A single tryptophan sits on a helix at the binding site of the target, a bacterial ribonucleoside-diphosphate reductase whose sequence here may cover just one domain. The binder is an 88-residue minibinder that meets the target's helices and pairs one of its own strands with a target strand. All structures and binding effects described here are computed, and none is measured.

Target sequence: MNQNLLVTKRDGSTERINLDKIHRVLDWAAEGLHNVSISQVELRSHIQFYDGIKTSDIHETIIKAAADLNLP

Starting binder sequence: SSSMTIVPVKRKISDNIVSEGVFIEFPEDDEVQSVGVYIVRDKKSGRVRIVASVIYKSKDSLRAVVMFINGATEEEAEKFVNAVVKAL

A model of the two together, with the target as the first chain:
């Protein structure tokens, strides 16, 4: 359970976050990495969990799946 | 609305695997619902992995794109997470 929530509020004039911006940010951040292997996977159709599920739990489920399968 | 939240997260995934990073949630109007950026540490092998998962809205459902980065040093992984947070 998270006891300390870090809240960062952006200026109201800041652009909306779309998938393109996230990809650019991730790609930019990855430029500082050396000798790494990068792969990307799109997960479809199986993200529809029951009502009330938190998206933080979805991210955790993805991480558990990757760890369990020892994927890249 | 431009309210974005960043939540530090540390979770034990299994006996030998711990993830540590941030969960970032975006305003309801944004296409991207949330991003998780985590360093996954395997105590058994001593390896770290970076996992960045992006949950976004597509028509009537949520979809996910997951980026996996292997081979980074611990320091590089920490810098990556910090850089992503600062850029958002």
């Amino acid at each position: 359970m998270n006891q300390n929530l870090l809240v960062t509020k952006r200026d109201g004039s800041t652009e909306r976050i779309n998938l393109d911006k996230i990809h650019r940010v991730l790609d930019w951040a990855a430029e500082g990495l050396h000798n790494v292997s990068i792969s990307q996977v799109e997960l479809r159709s199986h993200i529809q969990f029951y009502d009330g599920i938190k998206t933080s739990d979805i991210h955790e489920t993805i991480i558990k799946a990757a760890a369990d399968l020892n994927l890249p | 609305s431009s309210s974005m939240t960043i939540v530090p997260v540390k979770r034990k995934i299994s006996d030998n695997i711990v993830s540590e990073g941030v969960f970032i949630e975006f305003p309801e109007d944004d296409e991207v619902q949330s991003v998780g950026v985590y360093i996954v540490r395997d105590k058994k092998s001593g390896r770290v992995r970076i996992v960045a998962s992006v949950i976004y809205k597509s028509k009537d459902s949520l979809r996910a794109v997951v980026m996996f980065i292997n081979g980074a040093t611990e320091e590089e992984a920490e810098k990556f997470v910090n850089a992503v947070v600062k850029a958002l």

What does the substitution Arg49Met, in the binder's fifth strand, do to the starting design?

Computed binding goes up. Arginine hydrogen-bonds to target Asn70 and the backbone of Leu71; methionine gives up those bonds and lies against target Ala66, Asn70 and Leu71. A flexible nonpolar chain probably suits this partly hydrophobic helix end. The variant becomes the running best, which each substitution builds on and is compared with until it is replaced.

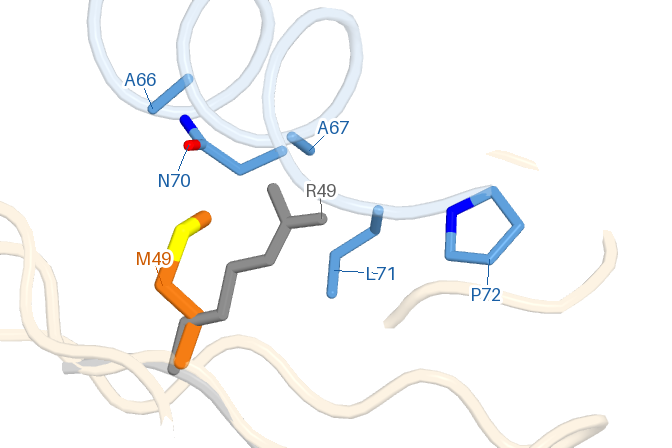
Arg49Met beside target Ala66, Asn70 and Leu71, with the old side chain gray, the new one orange and target residues blue. Dashes in these pictures mark polar contacts in a single prediction; the text counts only contacts that most of the models share.

How does Val7Trp, in the first strand, fare?

Computed binding stays about level, so valine remains. It has no lasting target contact, whereas the larger tryptophan reaches target Leu5. That contact, near the end of the target chain, seems to add little.

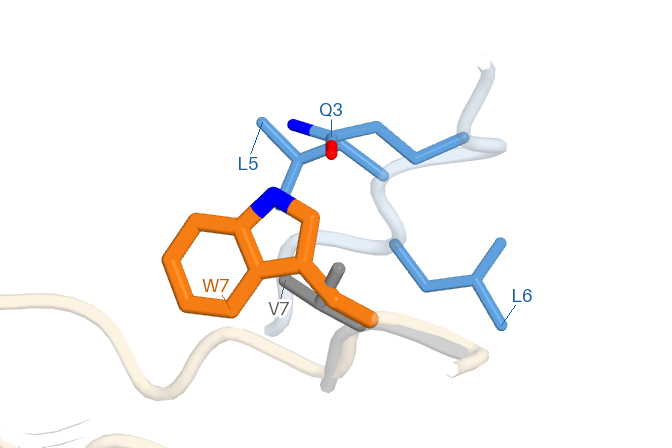
Val7Trp near target Gln3, Leu5 and Leu6.

What follows from Ser34Val in the fourth strand?

The calculation disfavors it, and serine stays. Its hydroxyl hydrogen-bonds to target Thr55 and His59, while valine cannot form those bonds and finds no steady partner. Losing these polar links is the likely cost.

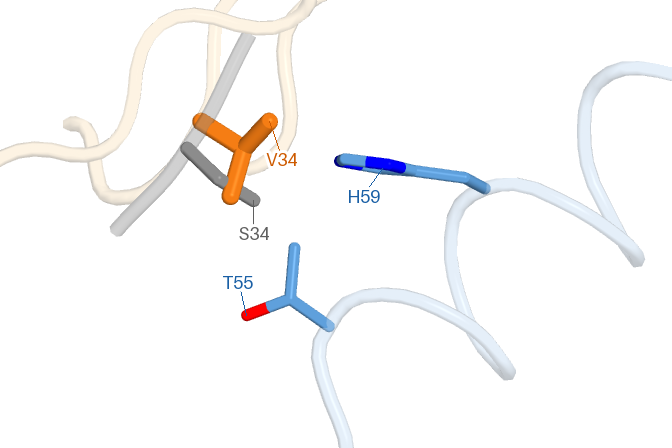
Ser34Val with target Thr55 and His59.

What about Phe23Glu in the third strand together with Phe68Ile in the sixth?

The pair is favored and joins the running best. Binder Glu23 still touches target Ser56 and His59, though no longer Thr55, which gains a hydrogen bond from binder Glu25. Binder Ile68 keeps the backbone bond to target Ser39 and the contact with Ala66, but stops packing against Ser39 and Val41. Neither ring appears essential, although the gain cannot be assigned to either substitution alone.

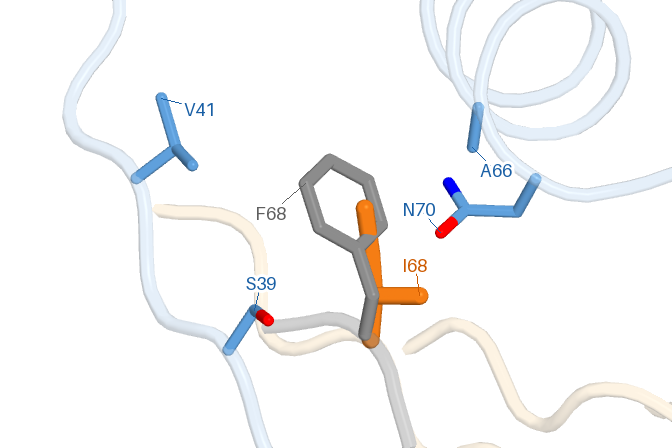
Phe68Ile among target Ser39, Val41, Ala66 and Asn70.

How does the loop substitution Asp30Asn compare?

Computed binding is essentially unchanged, and the substitution is left out. Aspartate has no regular partner here; neutral asparagine touches target Asn4 and hydrogen-bonds to the backbones of Leu5 and Ile17. Such links between loops may be too mobile to matter.

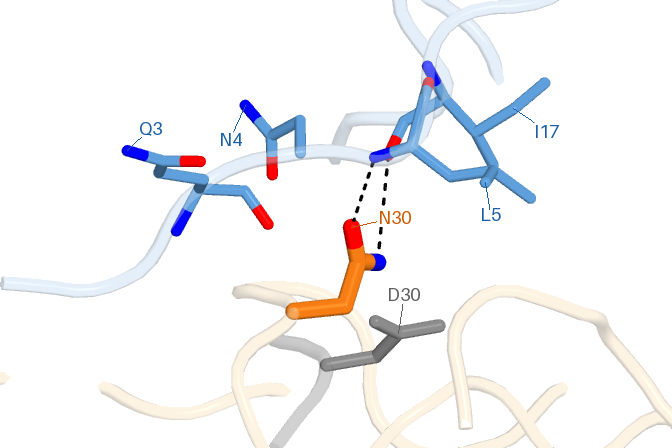
Asp30Asn near target Asn4, Leu5 and Ile17.

What happens with Ala83Ser in the binder's helix and Leu88Arg at its tail?

Computed binding goes down, so neither is kept. Serine rests against target Trp28 as alanine does, but arginine leaves leucine's partners, target Ile22 and Val25, for Leu6. Weaker hydrophobic cover of the target helix is a plausible cause, and either substitution could contribute.

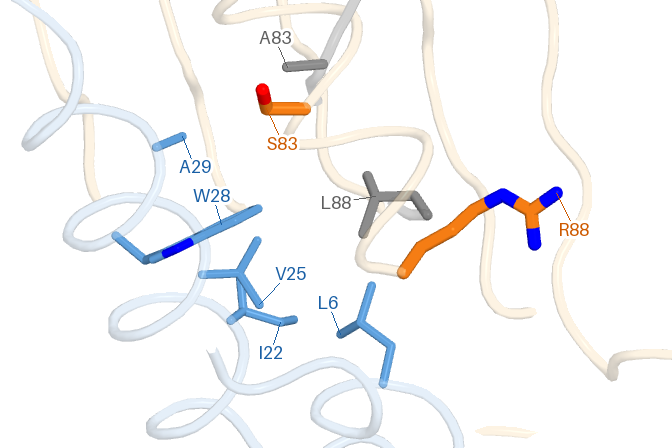
Ala83Ser and Leu88Arg with target Leu6, Ile22, Val25 and Trp28.

What is the effect of Arg63Lys in the sixth strand?

The calculation has no real preference, and arginine is retained. It forms a salt bridge with target Glu42 but also sits near the like charge of target Arg44. Lysine only grazes target Glu42 and Leu43, so the lost attraction and lost repulsion may cancel.

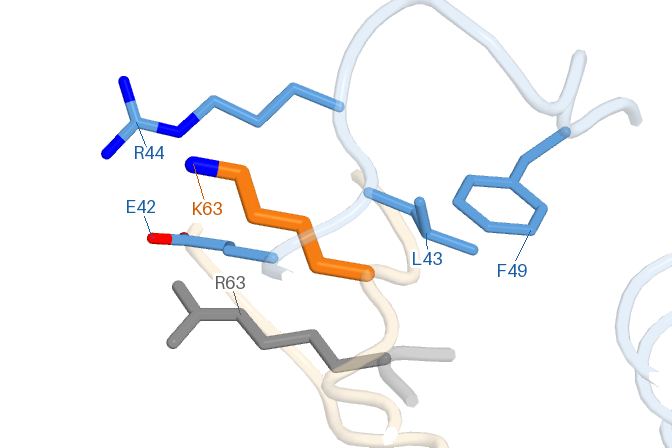
Arg63Lys beside target Glu42, Leu43 and Arg44.

Where does Tyr38Lys, in the fourth strand, leave the design?

Computed binding holds steady, and the running best stands. Tyrosine contacts target His59 and Ile63, lysine only Ile63. Binder Val40 and Val51 also come against target Ile63, perhaps making up for the missing ring.

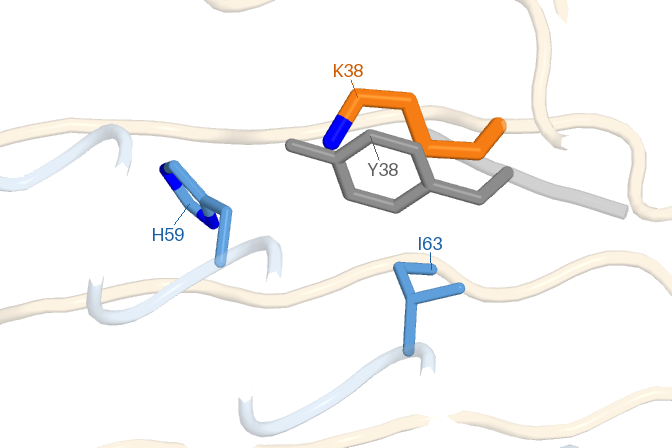
Tyr38Lys with target His59 and Ile63.

How does the calculation treat Phe80Lys in the binder's helix?

It is strongly disfavored, and phenylalanine stays. The ring nestles against target Ala29, Ala30 and Leu33. Lysine still touches Ala29 and Leu33 and hydrogen-bonds to the backbones of target Trp28 and Glu31, but these bonds apparently cannot repay the cost of putting a charge where a ring covers a nonpolar patch.

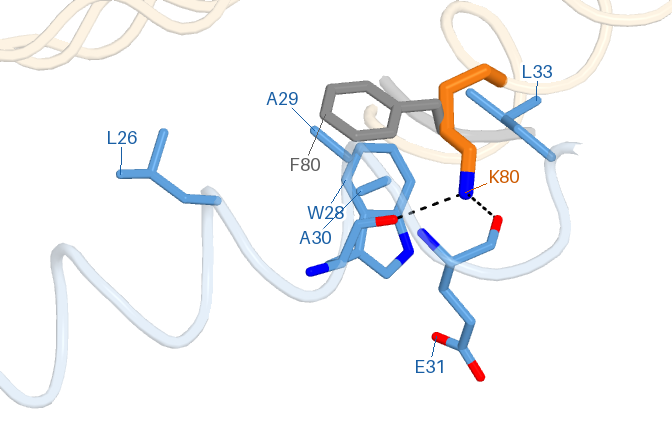
Phe80Lys among target Trp28, Ala29, Ala30, Glu31 and Leu33.

What comes of combining Tyr38Asn in the fourth strand with Val65Thr in the sixth?

Computed binding goes up, and both enter the running best. Asparagine keeps contact with target Ile63 while letting go of His59. Where valine merely brushes the target, the similarly shaped threonine sits against target His23 and Gln40 and hydrogen-bonds to His23. Binder Leu62 also gains a backbone bond to target Leu43. The added hydroxyl could explain the gain, but no variant tests it alone.

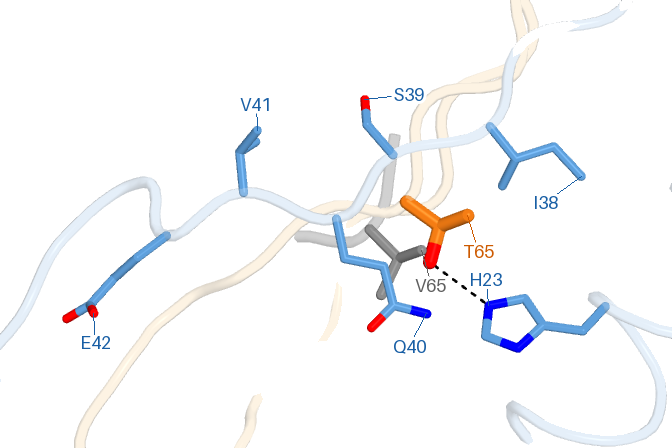
Val65Thr beside target His23, Gln40, Val41 and Glu42.

And Glu28His in a loop, paired with Gly36Ser in the fourth strand?

Computed binding barely moves, so neither carries forward. Histidine loses glutamate's faint contact with target Tyr50, and serine settles against target His59, which glycine hardly reaches. There seems to be room for a small side chain at binder position 36, without evident benefit.

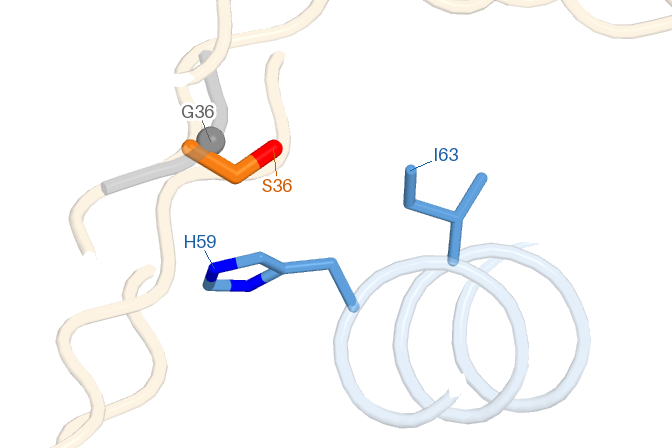
Gly36Ser near target His59 and Ile63.

What does Gly36His do at that same strand position?

Computed binding goes down, and glycine remains. Histidine contacts target Thr55 and His59, while binder Glu23 loses its contact with His59. Given that serine appears tolerated, the larger ring may crowd this polar cluster.

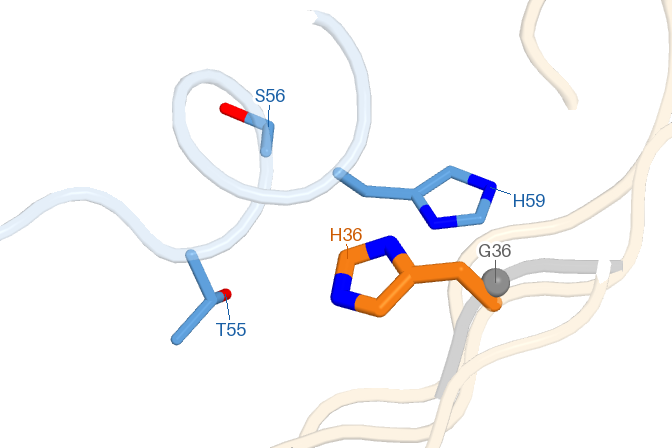
Gly36His with target Thr55, Ser56 and His59.

How do Ile68Gln in the sixth strand and Glu76Tyr in the helix fare together?

The variant is disfavored and set aside. Glutamine keeps contact with target Ala66 and adds a hydrogen bond to target Asn70, but its backbone pairs with target Ser39 instead of Ser37. Tyrosine touches target Leu33, as glutamate does. Altered strand pairing might be responsible, though the two substitutions cannot be separated.

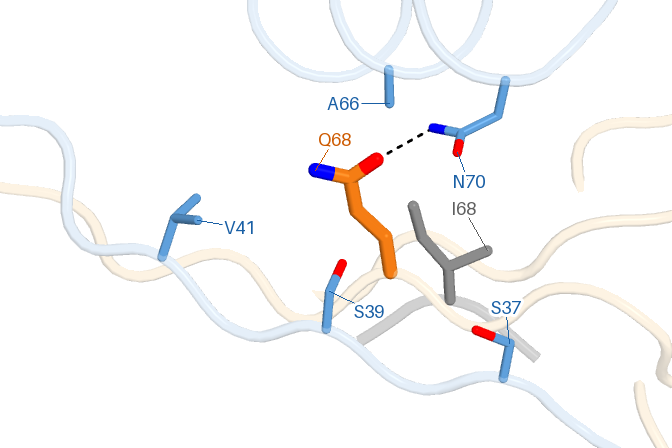
Ile68Gln among target Ser37, Ser39, Ala66 and Asn70.

What results from Glu25Lys in the third strand with Phe80Ser in the helix?

Computed binding goes down sharply, and neither is adopted. Lysine loses glutamate's hydrogen bond to target Thr55. Serine bonds to the backbone of target Ala29 but replaces none of the ring's packing against Ala29, Ala30 and Leu33, and the binder shifts on the target. The Phe80Lys result suggests that losing the ring matters, although Glu25Lys may add to the cost.

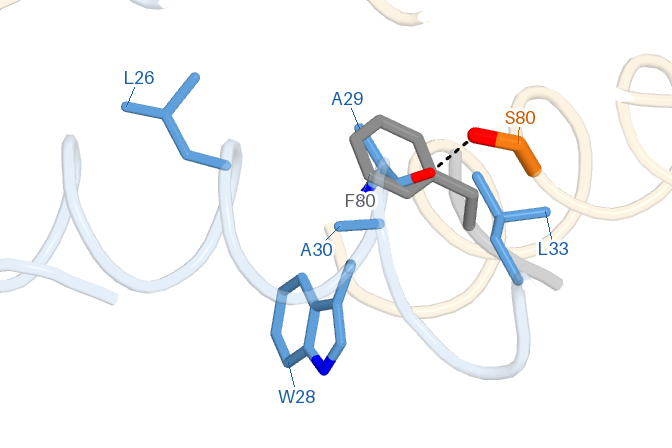
Phe80Ser near target Ala29, Ala30 and Leu33.

What if the fifth strand takes both Ala52Lys and Ile55Val?

The calculation heavily disfavors the pair, leaving the running best in place. Valine keeps isoleucine's partners, target Thr55, Ile58 and His59. Lysine retains alanine's contact with target Leu26 and hydrogen-bonds to His23, yet the binder sits differently. A long, charged chain may fit poorly beside Leu26, but its effect is not isolated.

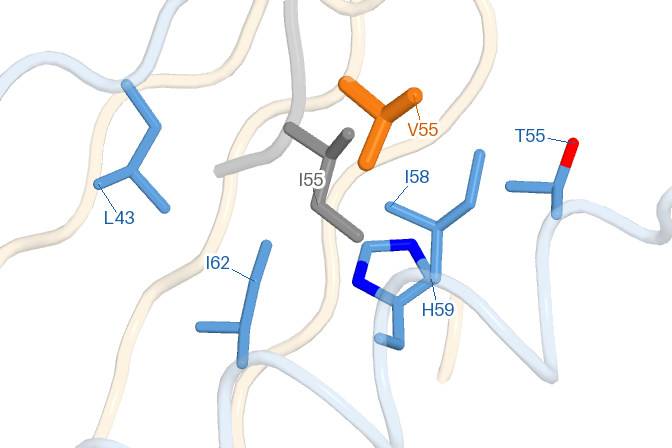
Ile55Val with target Thr55, Ile58 and His59.

How does Ala64Pro in the sixth strand, along with Glu74Asp in the helix, turn out?

Computed binding goes down, and both are dropped. Alanine touches target Leu43 and makes a backbone hydrogen bond with Val41; proline instead meets target Phe49. Binder Leu62 also loses its backbone bonds to target Leu43 and Arg44. Neither acid at binder position 74 has a steady target contact, so the likelier cause is proline, which lacks the amide hydrogen used in strand pairing.

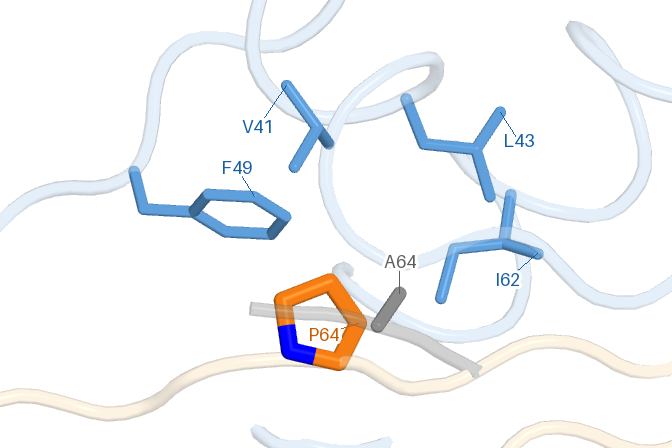
Ala64Pro beside target Val41, Leu43 and Phe49.

What do Asn70His in the binder's sixth strand and Glu76Arg in its helix do?

Computed binding is about the same, and neither is taken up. Like asparagine, histidine pairs with the backbone of target Asn35 and hydrogen-bonds to target Asn70. Arginine keeps glutamate's contact with target Leu33 and adds bonds to the backbones of target Ala29 and Glu31. Binder Arg47 and Phe80 lose some contacts, possibly offsetting those additions.

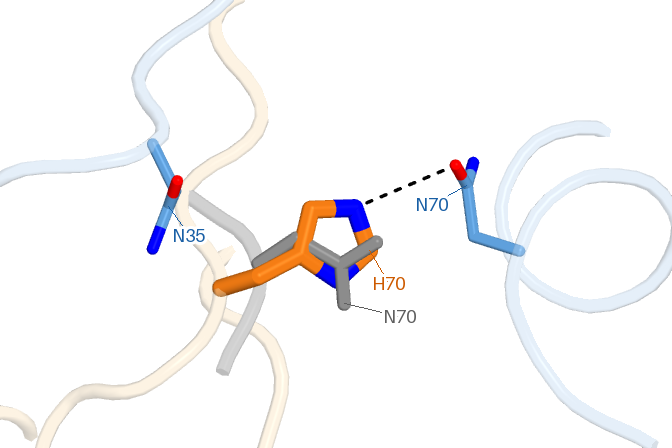
Binder Asn70His with target Asn35 and Asn70.

Which design is the overall best?

It is the variant carrying Phe23Glu, Tyr38Asn, Arg49Met, Val65Thr and Phe68Ile. Its computed binding is far above that of the start, and its interface is predicted with confidence.

Final binder sequence: SSSMTIVPVKRKISDNIVSEGVEIEFPEDDEVQSVGVNIVRDKKSGRVMIVASVIYKSKDSLRATVMIINGATEEEAEKFVNAVVKAL

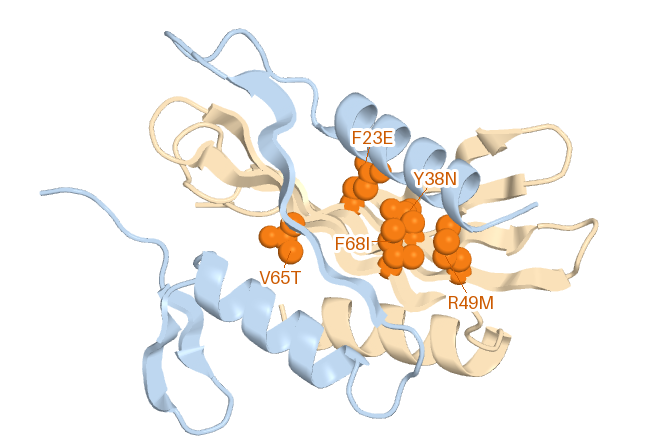
The whole final complex, with the target pale blue, the binder pale orange and side chains that differ from the start as orange spheres.

What does this target want from a binder?

The predictions favor a sixth strand whose backbone pairs along target residues 35 to 44, flanked by nonpolar packing against the target's helices. On the binder, that means Phe80 over target Ala29, Ala30 and Leu33, and methionine rather than arginine at position 49, by target Ala66 and Leu71. Facing target Thr55 and His59, they favor a small hydrogen-bonding residue, binder Ser34, with glycine or serine at position 36. Binder Glu23, Asn38, Thr65 and Ile68 are supported only in their pairs.

The predictions argue against lysine at binder position 80, valine at 34 and histidine at 36. Less directly, paired substitutions caution against serine at 80, proline in the pairing strand, and long charged chains at 52 or 88, which face hydrophobic target residues. Extra contacts with the target's N-terminal loop bring no clear predicted gain.